User: The target is serine acetyltransferase, from the Terrabacteria group.

Target sequence: MVRDYDPSVTSNLQVILTYSGLHAVWFYRLSHKLWKRKLHLAAQCISQFARVWTGVEIHPAAKIGKRLLIDHGTGVIIGETAIIGDDVVIYQGVTLGGVDNQPGRRHPRIGNKVFIGAGAAVLGAITVGDGAKVGALALVLKDVPAEHTAVGNPARFIPPKNR

Starting binder: SEEEFKEALRKFLGDDEAFDEFEAEFQEAIDEGDDEKHREVFNKYFAGLSLDKRVEFMKAVVKIFAEGDDELAEAFLAFLERLRQ

Reply: All the structures and effects here are model predictions, untested by experiment.

User: I'd welcome your opinion on whether E to K at binder position 2, with F to Y at position 42, pushes affinity up or down.

Reply: Neither direction, the predictions suggest. Position 2, in the first helix, rests against target L39 with either charge. In the third helix, Y42 keeps phenylalanine's contact with target Q48 but trades F49 for V52. The parent sequence stays.

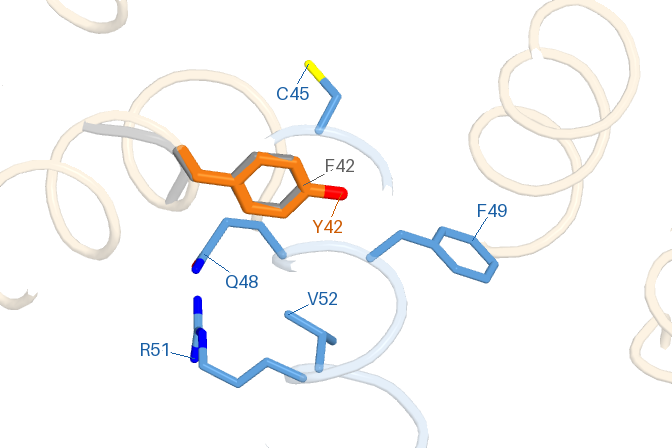
F to Y at position 42 near target Q48, F49 and V52, with the old side chain gray, the new one orange and target residues blue. Only one of the repeated predictions is pictured each time, with dashes for its possible hydrogen bonds; the text counts only contacts that most of the models share.

User: Assume F to R at position 79 and L to S at position 83 are introduced. Is binding predicted to drop?

Reply: No, it's predicted to stay level, so the parent sequence stands. In the fifth helix, F79 lies against target L17, H23 and F27, whereas arginine only grazes H23. S83 still touches target W53. Binder L72 gains a contact with target W26, which may offset the loss.

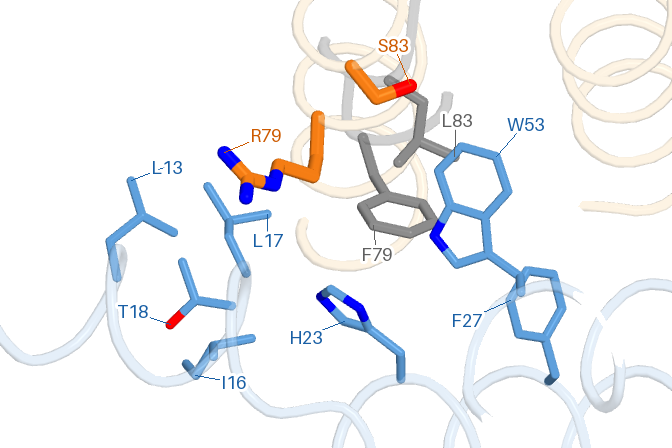
F to R at position 79 and L to S at position 83, with target L17, H23, F27 and W53.

User: Is K to Y at position 6 harmful or helpful to the complex?

Reply: Neither; it's predicted to be roughly neutral and isn't kept. Both side chains merely brush target L41 from the first helix, so the ring probably finds little to cover.

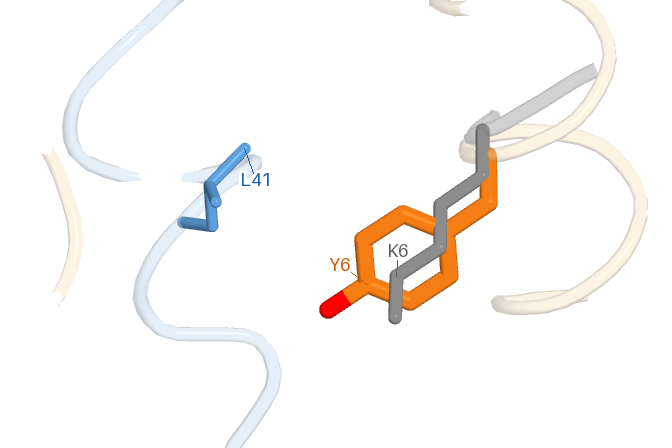
K to Y at position 6, beside target L41.

User: How would binding shift if the binder took on A to L at position 66?

Reply: It's predicted to strengthen. This loop alanine has no lasting contact with the target, but leucine reaches target L30, as binder F76 now does too. The longer side chain probably buries more hydrophobic surface. This mutant becomes the parent sequence.

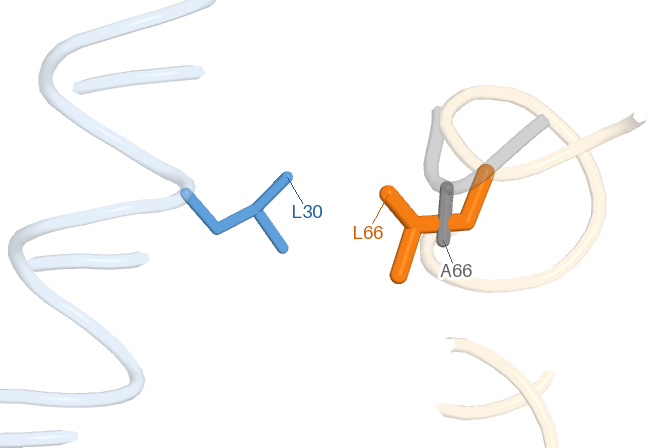
A to L at position 66, beside target L30.

User: Is binding lost with E to I at position 2 and L to T at position 9?

Reply: Yes, predicted binding declines, and both mutations are dropped. I2 loses the contact with target L39, and T9 loses leucine's light touch on target L41. These shorter, branched residues may lack reach or suit the first helix less well, though their effects can't be separated.

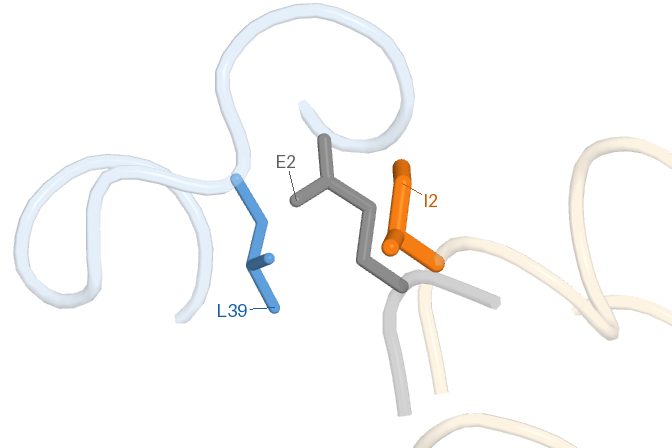
E to I at position 2, beside target L39.

User: Does M to N at position 58, with F to E at position 79, push affinity up or down?

Reply: Sharply down, in the prediction. M58, in the fourth helix, nestles against target I46, F49 and W53, while asparagine only skims F49 and W53. E79 hydrogen-bonds to target H23 but loses F27. Polar groups probably suit this hydrophobic face poorly. The earlier mutant with arginine at 79 holds level, which casts suspicion on position 58 without proving it. The parent sequence stays.

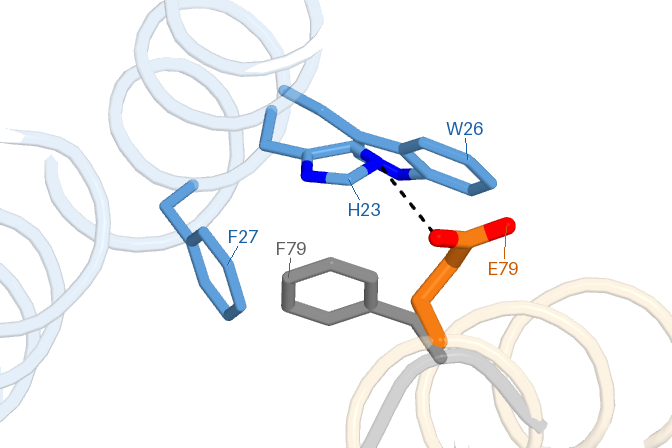
F to E at position 79, with target H23, W26 and F27.

User: Suppose we introduce A to G at position 47 and F to I at position 76. Is binding predicted to drop?

Reply: No, it's predicted to hold steady, and neither mutation is kept. Loop position 47 makes no stable target contact either way. In the fifth helix, I76 meets target W26, F27 and L30 just as phenylalanine does, suggesting this patch needs no aromatic partner.

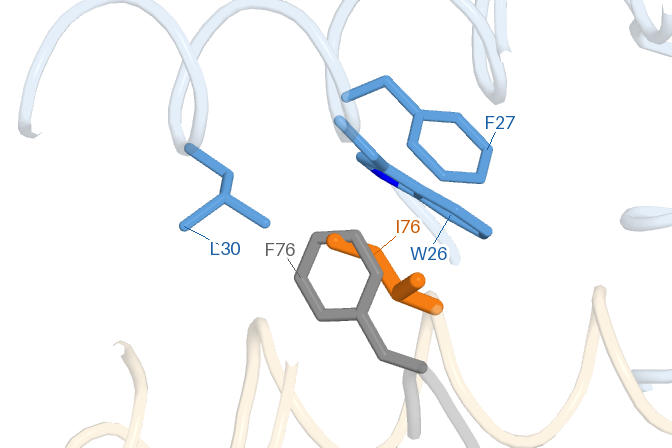
F to I at position 76, with target W26, F27 and L30.

User: Are F to Y at position 5 and N to S at position 43 harmful or helpful together?

Reply: Very harmful, by prediction, so the parent sequence remains. There, F5 sits against target L41, A42 and C45, and N43 hydrogen-bonds to target R51. The mutant can't be placed reliably on the target, so its contacts are unknown. Tyrosine's hydroxyl may not fit that nonpolar site, or serine may be too short.

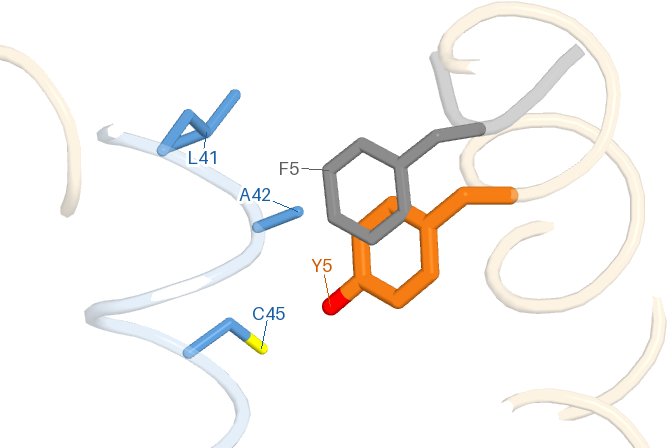
F to Y at position 5, with target L41, A42 and C45.

User: How would binding shift with A to G at position 75 and F to H at position 79?

Reply: It's expected to weaken, and the mutant is set aside. Glycine gives up alanine's faint contact with target W26 and may loosen the fifth helix. H79 keeps target H23 but exchanges F27 for W26. Either mutation could be responsible.

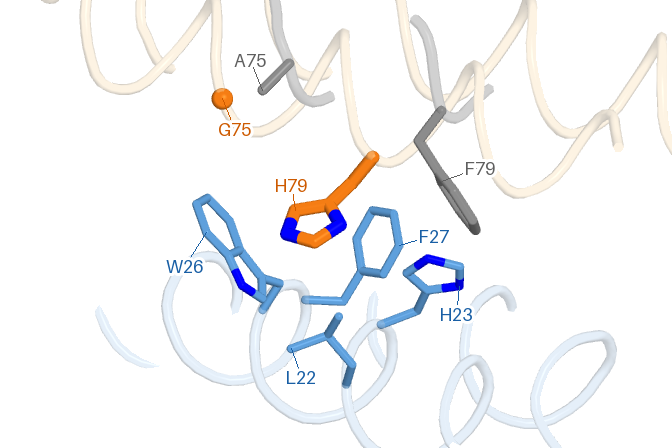
F to H at position 79 and A to G at position 75, with target H23, W26 and F27.

User: Is binding lost with F to H at position 42?

Reply: Yes, predicted binding falls steeply, so the parent sequence stays. Histidine meets target Q48 and F49 just as phenylalanine does, so its own contacts don't explain the fall. Elsewhere, binder I30 leaves target L41, binder L80 leaves target W53, and binder H38 loses its hydrogen bond to target E57.

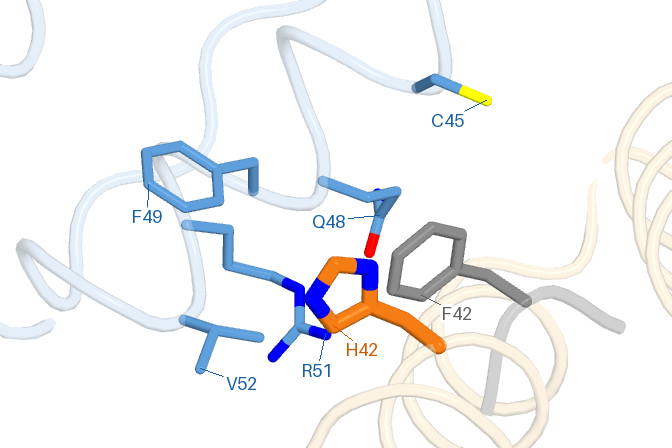
F to H at position 42, with target Q48 and F49.

User: In your opinion, does R to F at position 39 push affinity up or down?

Reply: Far down, the model predicts, and the mutation isn't kept. R39, in the third helix, forms a salt bridge with target E57 while lying against the like-charged target R51. Phenylalanine can't pair with glutamate, which plausibly matters, but the mutant's placement is too uncertain to show contacts.

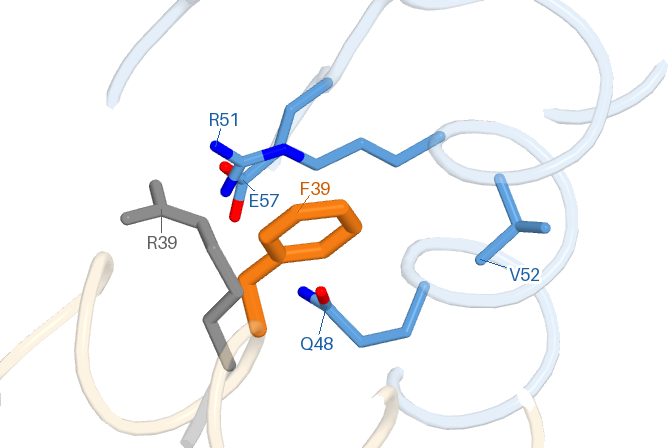
R to F at position 39, with target R51 and E57.

User: Assume F to H at position 42 comes with F to L at position 76. Is binding predicted to drop?

Reply: No, it's predicted to rise, and this mutant becomes the parent sequence. H42 still meets target Q48 and F49, and L76 retains target W26, F27 and L30. Binder L72 now joins in on W26 and L30, and binder H38 hydrogen-bonds to target Q44. Since H42 alone fares so badly, leucine apparently changes the outcome, perhaps by letting the fifth helix settle differently. Its effect without H42 is unknown.

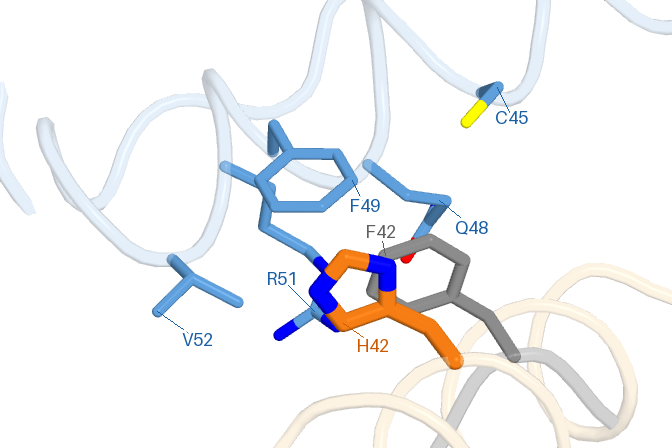
F to H at position 42, with target C45, Q48, F49 and V52.

User: Do H to M at position 38 and A to K at position 75 harm or help the complex?

Reply: They're predicted to help, and both enter the parent sequence. In the third helix, M38 stays against target Q44, giving up histidine's hydrogen bond there and its contact with Q48. K75 touches target W26, as alanine does, and its long chain may cover the ring better. Binder R82 and L83 also reach target V15 and I16, respectively. Neither mutation can be credited alone.

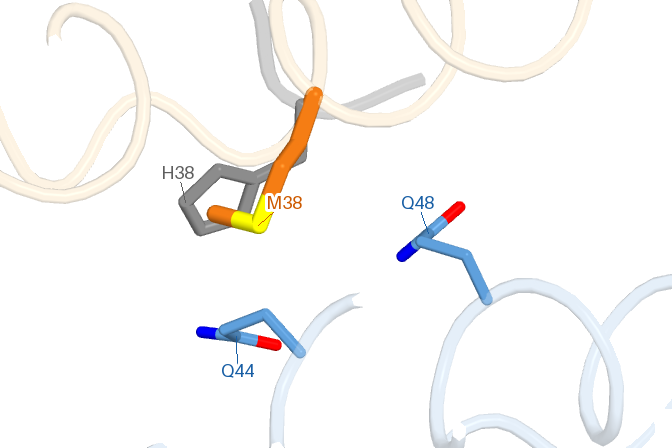
H to M at position 38, with target Q44 and Q48.

User: How would binding shift with E to K at position 4 and L to F at position 77?

Reply: It isn't expected to shift, so the parent sequence stands. These positions, in the first and fifth helices, don't steadily engage the target before or after, which probably explains why.

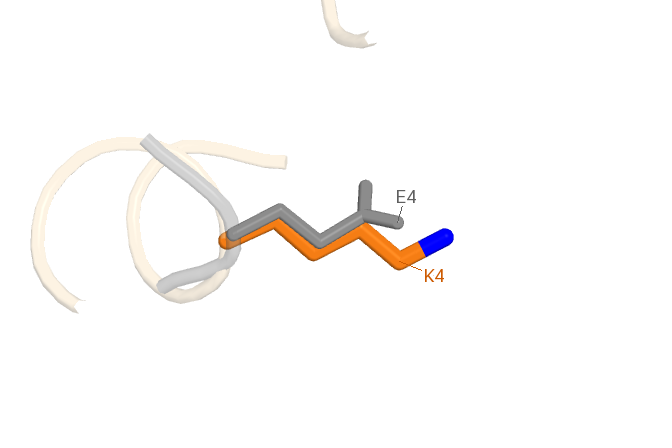
E to K at position 4, with no target residue close enough to draw.

User: Is binding lost with R to Q at position 54 and E to D at position 81?

Reply: No, it's predicted to be preserved, and the parent sequence is unchanged. In the fourth helix, Q54 leans on target F49 as arginine does, so the charge seems dispensable. Position 81 has no regular target contact in either form.

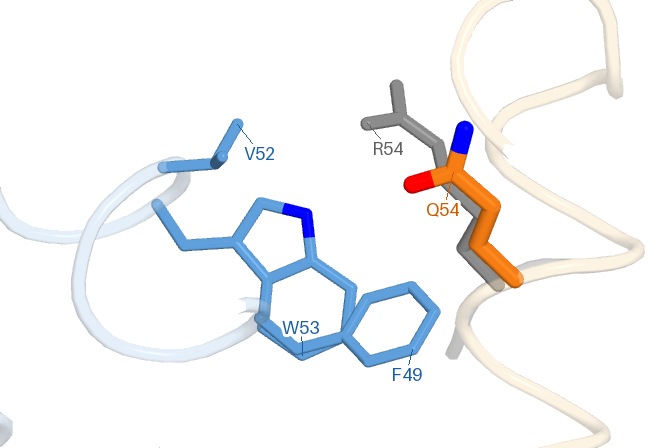
R to Q at position 54, with target F49, V52 and W53.

User: Which design is best overall?

Reply: The one carrying M38, H42, L66, K75 and L76. It has a confidently modelled interface and is predicted to bind far better than the start.

Final binder: SEEEFKEALRKFLGDDEAFDEFEAEFQEAIDEGDDEKMREVHNKYFAGLSLDKRVEFMKAVVKIFLEGDDELAEKLLAFLERLRQ

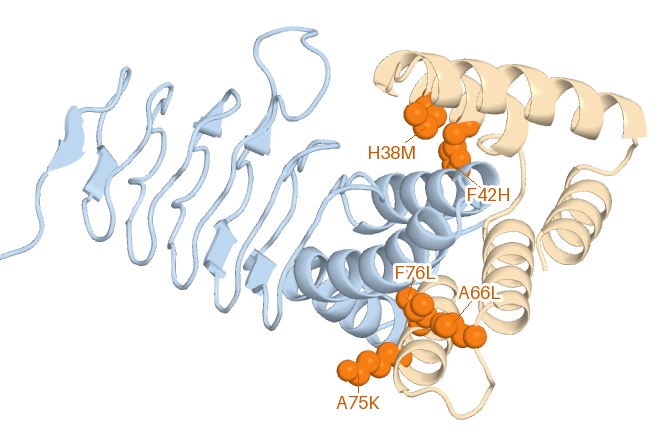
The final complex, with the target pale blue, the binder pale orange and side chains that differ from the start as orange spheres.

User: What does this target want from a binder?

Reply: The predictions favor broad hydrophobic coverage of its helices. Binder F5, F26 and I30 gather around target L41, while M58 spans target F27, I46, F49 and W53. Leucines at binder positions 66, 72 and 76 surround target L30, with the latter pair and K75 against target W26. On the polar side, they favor arginine at binder position 39, opposite target E57, while position 38 can do without a hydrogen bond.

They disfavor phenylalanine at 39, and histidine at 42 unless leucine occupies 76. More tentatively, because these mutations come in pairs, they argue against a hydroxyl at 5, a short polar residue at 58, glycine at 75, glutamate or histidine at 79, and short branched residues at 2 and 9.